Arsenate reductase from bacteria presents a chemically mixed site, where nonpolar side chains on a strand and a helix lie among acidic, basic and polar groups. A binder has to cover the greasy parts without stripping water from charges it cannot pair.

The target sequence is: MKLYGIPNCNTVKKARTWLTKNHIDIPFHDFKKQGVSEELLKAWLKQVNWEKLVNRQGTTWRQLPDEAKAAVCDESSAIRLMLEKSSVIKRPVLEMDGKIILGFDEAIYQTLFRTK

The starting binder is a nanobody: EVQLVESGGGVVQPGGSLRLSCAASGFTLSDYQMYWYRQAAGIERELIAAILINGLEVYVDSVKGRFTISRDNSENTMYLQMNSLRAEDTGLYYCARDDTGLNDSGVWTPKDRSWGQGTLVTVSS

This is the structural model for those sequences.
Amino acid sequence: MKLYGIPNCNTVKKARTWLTKNHIDIPFHDFKKQGVSEELLKAWLKQVNWEKLVNRQGTTWRQLPDEAKAAVCDESSAIRLMLEKSSVIKRPVLEMDGKIILGFDEAIYQTLFRTK
Amino acid sequence: EVQLVESGGGVVQPGGSLRLSCAASGFTLSDYQMYWYRQAAGIERELIAAILINGLEVYVDSVKGRFTISRDNSENTMYLQMNSLRAEDTGLYYCARDDTGLNDSGVWTPKDRSWGQGTLVTVSS
């Protein structure tokens, strides 16, 4: 199991705090410090459409020039954007048994980790 | 406007089956993580099942193997098939949408949910 994200993001902080509070010690992958590989993104995109992995409602997306936004139109172009600007990736990402869970939801985490 | 309307509740004998529907409007259901919750009298709502964006189905132990969550994207509707019903399954059943990362202004927000009004399931002999 592994958690991916940007440590200063509020949702990532909530997920990590919940994991610590419940005595769950799993590796954290910092997108900014450790980067993002094309192989990783391709593996994730077998499970979810690129439109669900790219955060088009966040500041990084909104600050893109209109032509750059228009250029993101398929999986290949979305991968290029996420490699260049990892802060467009929805976060956190929990990887568990080869599947990814996007975002943090306390009830879902409680069920996945069988906590109270 | 976001709306979730549950239907399909009713009175059923133990061992019976019901299929609940959650009709969604104002959004595309498959773009969101979706939930079924249950509320018994005097108890807070509890998660019973979810369908994640990648299609992963999540069930609490008490319903695993008996309940199946599904969706029909052409009808923009989520379902909960409930088999082998027990008296303990009696309660008000809600569907909910995960609102994490969306609001009316398009700003990332803390996790919240949009709720339906609920449909009553009574399992009684």

Numbering runs sequentially along each chain, not by an antibody scheme. All structures and outcomes here are computed predictions, and none has been checked by experiment.

The first variant changes the binder's leucine 52 to tyrosine and arginine 113 to leucine. Leu52, in CDR2, rests against target Ile101, while Arg113, in CDR3, forms a salt bridge with target Asp105. Compared with the start, the pair is predicted to be very harmful. No reliable binding pose emerges; crowding at 52, the missing charge at 113 or both could be responsible.

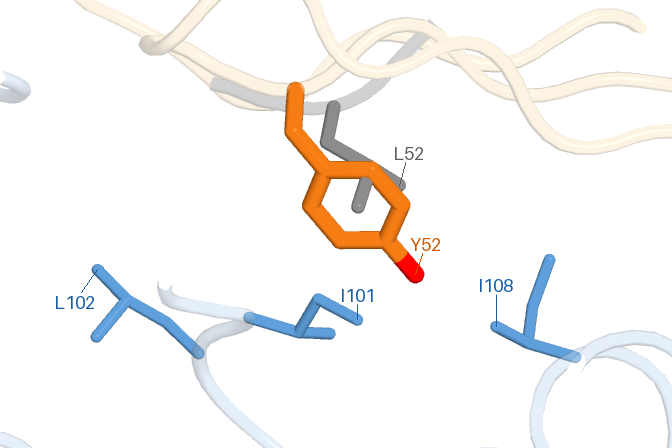
Leucine 52 to tyrosine, with the old side chain gray, the new one orange, and target Ile101, Leu102 and Ile108 blue. Throughout, dashed lines are the polar contacts of just the one model drawn; the discussion ignores those that don't recur across predictions.

Asparagine 54 to aspartate alters a CDR2 residue that touches target Gln47 and Val48 and hydrogen-bonds to Gln47 and the Ile100 backbone. This is predicted to be strongly harmful, and the binder cannot be placed with confidence. Aspartate lacks the amide's hydrogen-bond donor, and its charge is probably costly to bury here.

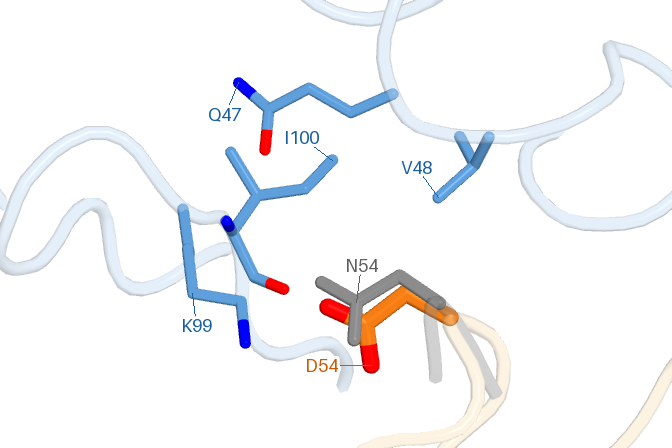
Asparagine 54 to aspartate, beside target Gln47, Val48, Lys99 and Ile100.

In CDR3, lysine 111 to aspartate reverses the charge of a residue with no consistent target contact. The mutation is predicted to be harmful, and the pose becomes uncertain. Direct contacts do not explain why.

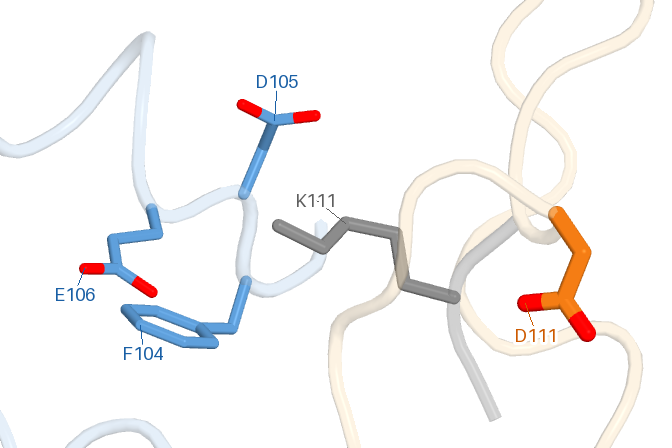
Lysine 111 to aspartate, overlaid on the earlier pose near target Phe104, Asp105 and Glu106.

Asparagine 54 to tyrosine puts an aromatic ring in place of the amide that bonds to target Gln47 and Ile100. The exchange is predicted to be very harmful. It yields no dependable pose, perhaps because the ring is too large for the space by target Val48.

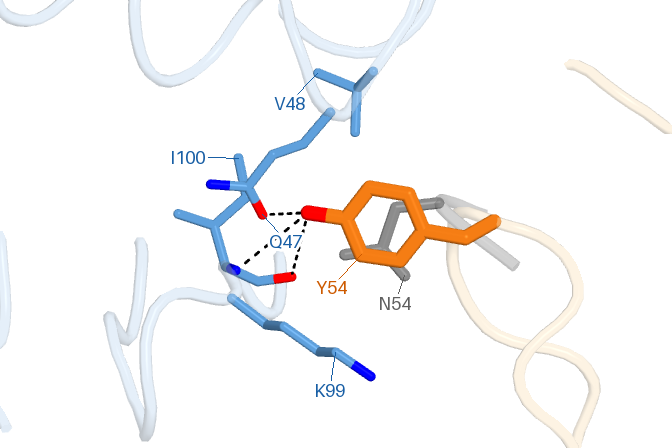
Asparagine 54 to tyrosine, with target Gln47, Val48, Lys99 and Ile100.

Asparagine 54 to threonine replaces the same hydrogen-bonding amide with a short, branched alcohol. Predicted to be very helpful, this variant becomes the best design so far. Thr54 sits against target Val48 without the old hydrogen bonds, which suggests that a compact, partly nonpolar fit matters more here than those bonds do.

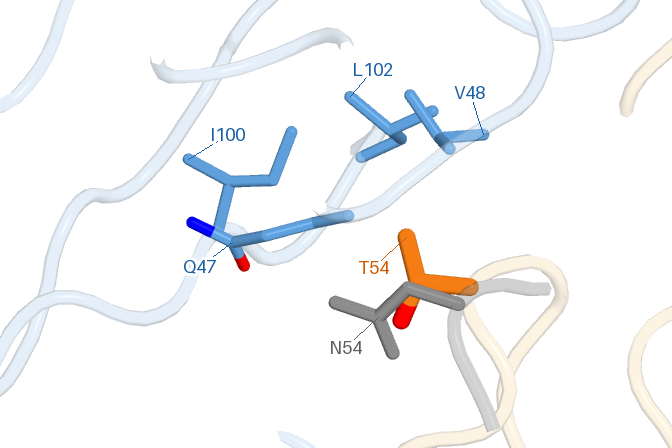
Asparagine 54 to threonine, among target Gln47, Val48, Ile100 and Leu102.

With Thr54 carried forward, glutamine 33 to lysine adds a charge in CDR1, where the glutamine only grazes target Asp105 and Ile108. The effect is predicted to be severely harmful, leaving no trustworthy pose. Despite the nearby acid, lysine may end up shielded from water without reaching a partner.

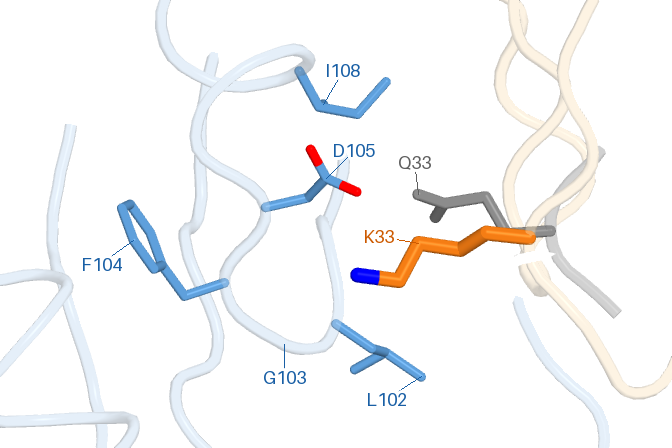
Glutamine 33 to lysine, near target Phe104, Asp105 and Ile108.

Another variant combines asparagine 103 to valine with threonine 109 to tyrosine, both in CDR3. Asn103 brushes target Gln57, and Thr109 has no lasting contact. Together they are predicted to be harmless but bring no gain, so neither is kept. Neither new side chain steadily engages the target, which probably accounts for the indifference.

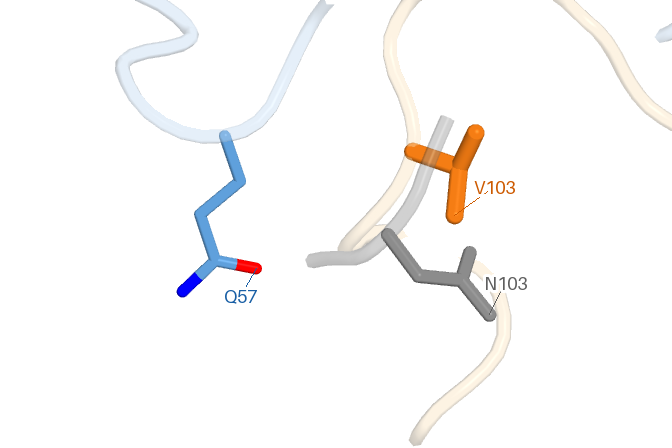
Asparagine 103 to valine, with target Gln57.

Threonine 54 to serine removes a methyl group from the residue lying against target Val48. This is predicted to be harmful. Ser54 hydrogen-bonds to the backbone of target Ile100 but gives up Val48, so the methyl's nonpolar contact appears to be worth more than the bond.

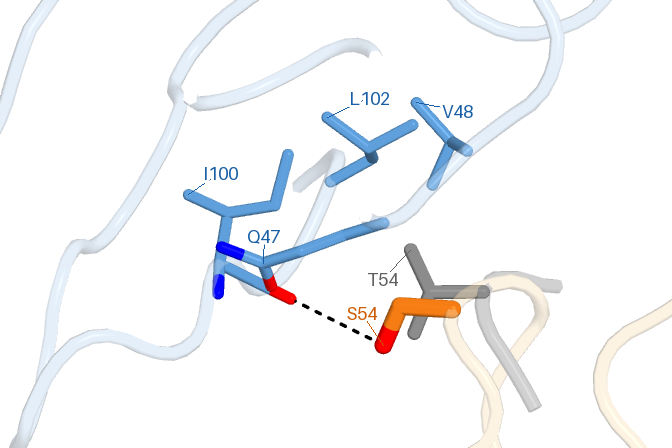
Threonine 54 to serine, beside target Gln47, Val48, Ile100 and Leu102.

Leucine 52 to lysine comes together with leucine 56 to valine. In the best design so far, these CDR2 leucines share target Ile101, with Leu52 also reaching target Ile108 and Leu56 target Lys99. The combination is predicted to be very harmful, and no pose is well supported. Burying a charge between two isoleucines is a likely cause, though the shorter residue at 56 may contribute.

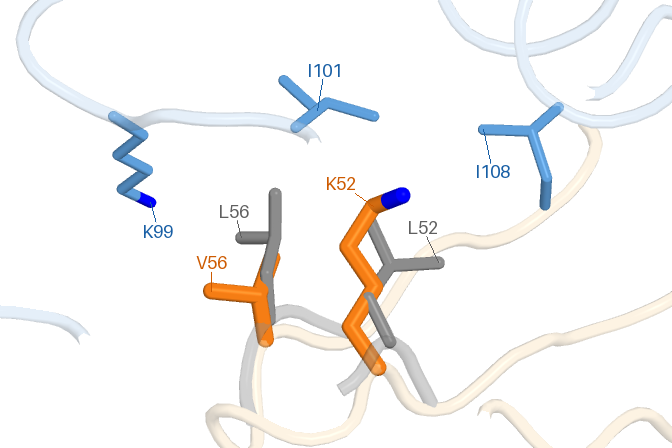
Leucine 52 to lysine and leucine 56 to valine, overlaid on the earlier pose with target Lys99, Ile101 and Ile108.

Serine 105 to aspartate changes a CDR3 residue in faint contact with target Cys9. It is predicted to be harmless, with no real benefit, and is not retained. The aspartate hydrogen-bonds to target Asn10 and, through its backbone, to Thr11, while binder Thr54 gains contact with target Gln47 and binder Trp108 with target Asp105. The cost of drawing a carboxylate out of water may cancel these gains.

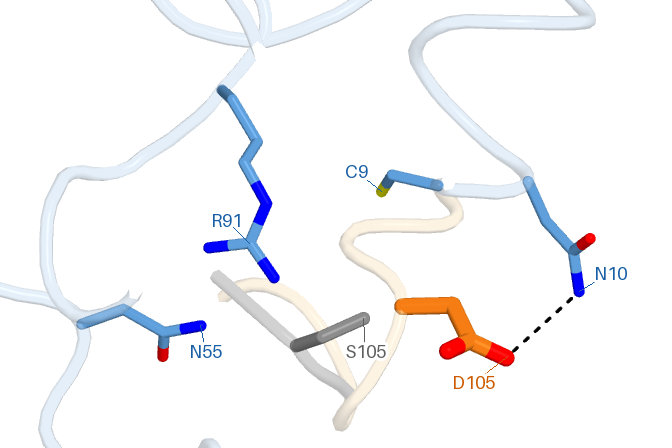
Serine 105 to aspartate, near target Cys9, Asn10, Asn55 and Arg91.

Tryptophan 108 to phenylalanine shrinks a CDR3 ring that only skims the target from Leu102 to Asp105. The mutation is predicted to be helpful and joins Thr54 in the best design so far. Phe108 settles against target Gly103, Phe104 and Asp105, and both it and binder Gly106 form backbone-to-backbone hydrogen bonds with Phe104. The smaller side chain seems to let the main chains approach each other.

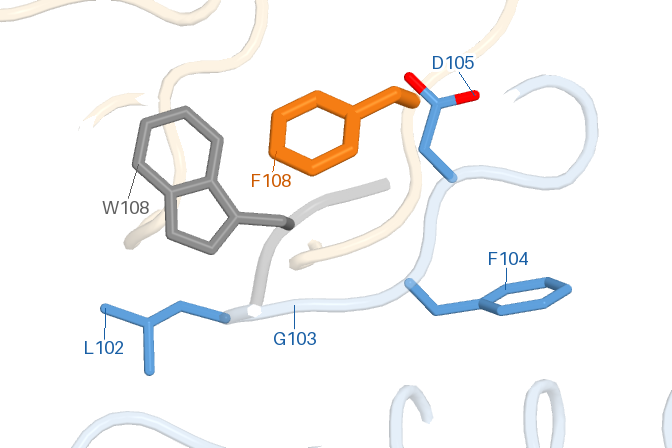
Tryptophan 108 to phenylalanine, with the old binder overlaid on the new pose beside target Leu102 to Asp105.

Leucine 56 to aspartate and glycine 106 to glutamate introduce two acids. Leu56 lies on target Lys99 and Ile101, and Gly106 bonds to the backbone of target Phe104. This variant is predicted to be strongly harmful. Asp56 forms a salt bridge with target Lys99 but leaves Ile101, and Glu106 scarcely reaches target Cys9 and Arg91. Both backbone bonds to Phe104 disappear, as does binder Val107's contact with target Thr11. The ion pair apparently cannot repay these losses, though neither mutation can be blamed alone.

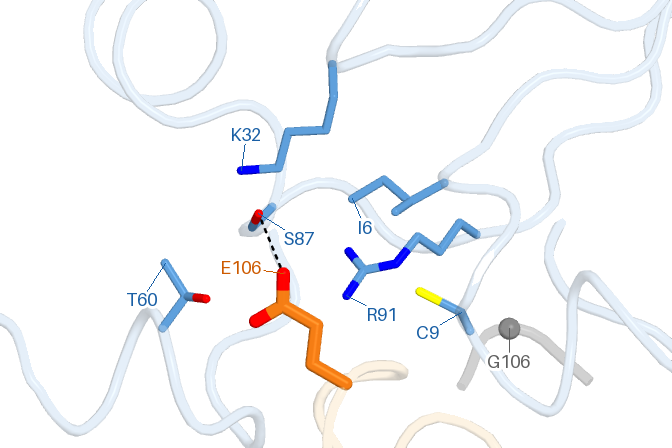
Glycine 106 to glutamate, with the old binder overlaid on the new pose near target Cys9 and Arg91.

In CDR1, tyrosine 35 to tryptophan replaces a residue that hydrogen-bonds to target Asp105 and leans on target Ile108. The larger ring is predicted to be very harmful. Trp35 touches both residues but loses the hydrogen bond, and the backbone bonds to target Phe104 vanish too, although binder Asp104 gains bonds to target Thr59. The missing hydroxyl and a displaced CDR3 may both play a part.

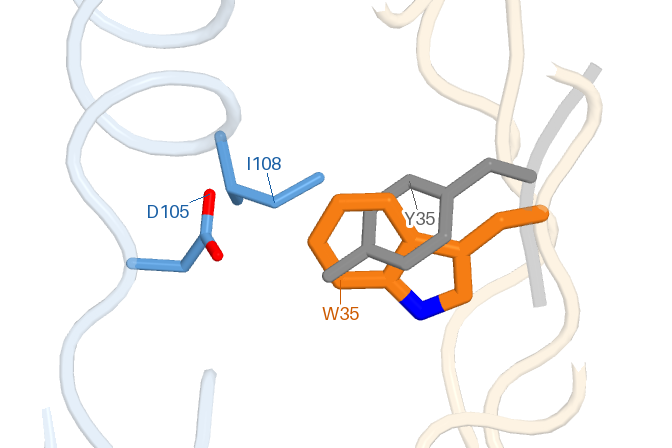
Tyrosine 35 to tryptophan, with target Asp105 and Ile108.

Glycine 106 to phenylalanine is paired with phenylalanine 108 to serine. Both old residues bond to the backbone of target Phe104, and Phe108 also covers target Gly103 to Asp105. The pair is predicted to be helpful, and both mutations enter the best design so far. Ser108 keeps its backbone bond and the Asp105 contact, whereas Phe106 loses its bond and merely grazes target Thr11. Binder Gly101 and Asn103 gain hydrogen bonds to target Lys90 and Gln57 respectively, and binder Asp104 meets target Arg91. The loop as a whole may sit better, but the credit cannot be divided.

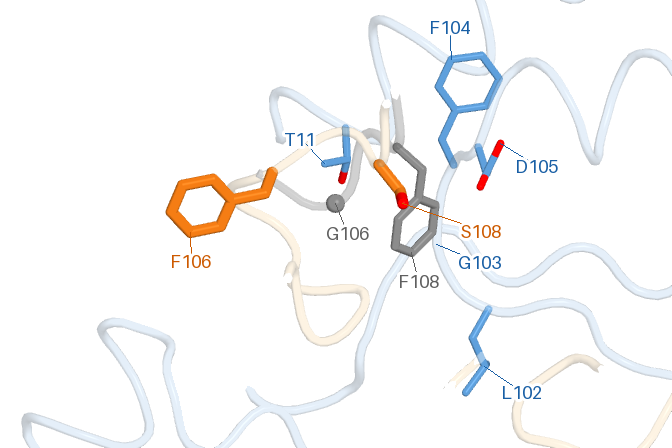
Glycine 106 to phenylalanine and phenylalanine 108 to serine, with target Thr11 and Leu102 to Asp105.

Leucine 52 to isoleucine and tyrosine 59 to phenylalanine both fall in CDR2, where Leu52 contacts target Ile101 and Ile108 and Tyr59 lightly touches target Thr111. The result is predicted to be harmful. The new residues keep the same partners, so the contacts offer no explanation; altered branching or the lost hydroxyl could matter.

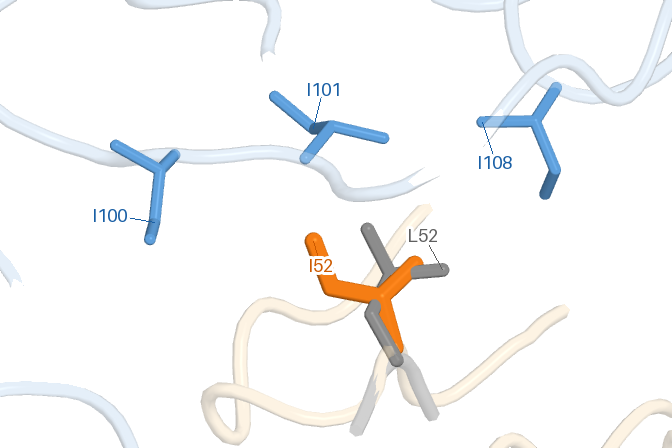
Leucine 52 to isoleucine, beside target Ile100, Ile101 and Ile108.

Arginine 113 to lysine swaps the binder's cation opposite target Asp105. This is predicted to be harmless but no improvement, so arginine stays. Lys113 preserves the salt bridge, and framework Leu47 picks up contact with target Ile108. A positive charge seems sufficient here in either form.

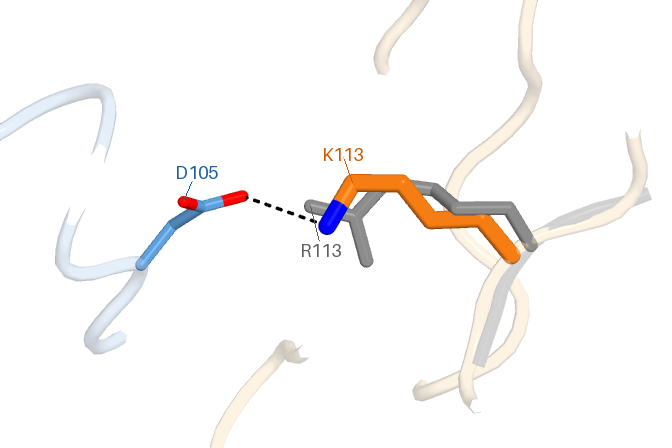
Arginine 113 to lysine, with target Asp105.

Leucine 52 to phenylalanine puts a ring where the leucine meets target Ile101 and Ile108. It is predicted to be very harmful. Phe52 still touches both, but binder Ile53, Thr54 and Asn103 lose their respective contacts with target Leu102, Val48 and Gln57. The extra bulk probably props the binder away from the surface.

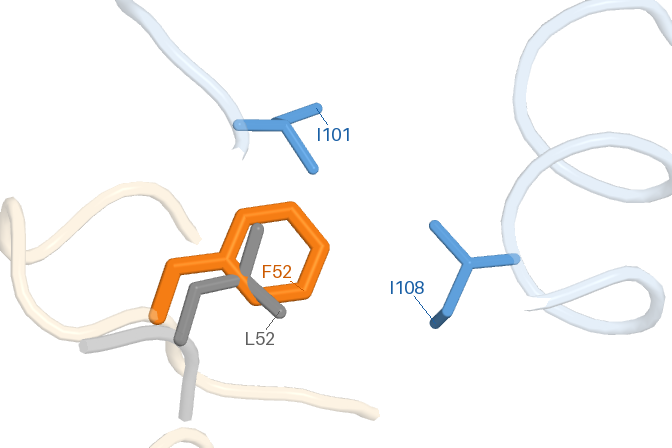
Leucine 52 to phenylalanine, with target Ile101 and Ile108.

The best design overall carries asparagine 54 to threonine, glycine 106 to phenylalanine and tryptophan 108 to serine. It is predicted to be far better than the start, with a confidently modelled interface.

Its sequence is: EVQLVESGGGVVQPGGSLRLSCAASGFTLSDYQMYWYRQAAGIERELIAAILITGLEVYVDSVKGRFTISRDNSENTMYLQMNSLRAEDTGLYYCARDDTGLNDSFVSTPKDRSWGQGTLVTVSS

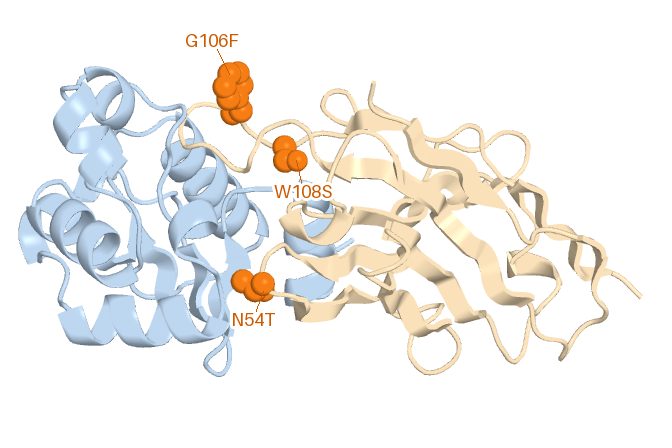
The final complex, with the target pale blue, the binder pale orange and side chains that differ from the start as orange spheres.

The predictions favor a closely fitted, mostly nonpolar CDR2: leucine at 52 against target Ile101 and Ile108, threonine at 54 against target Gln47 and Val48, and Ile53 and Leu56 alongside. Target Asp105 is well served by a tyrosine at binder position 35 and either arginine or lysine at 113. In CDR3, they favor a residue smaller than tryptophan at 108, with its backbone bonded to target Phe104; serine there is assessed only together with Phe106. Modelled salt bridges also join binder Asp31, Asp61 and Asp104 to target Lys52, Arg114 and Arg91 respectively, though no variant tests them directly.

They disfavor aromatic bulk at binder positions 52 and 54, tryptophan at 35, lysine at 33, and aspartate at 54 or 111. Charges at 52, 56 and 106 are suspect, but appear only in paired mutations. On this surface, an added hydrogen bond or salt bridge is not expected to pay if it costs snug nonpolar contact or the backbone pairing between binder position 108 and target Phe104.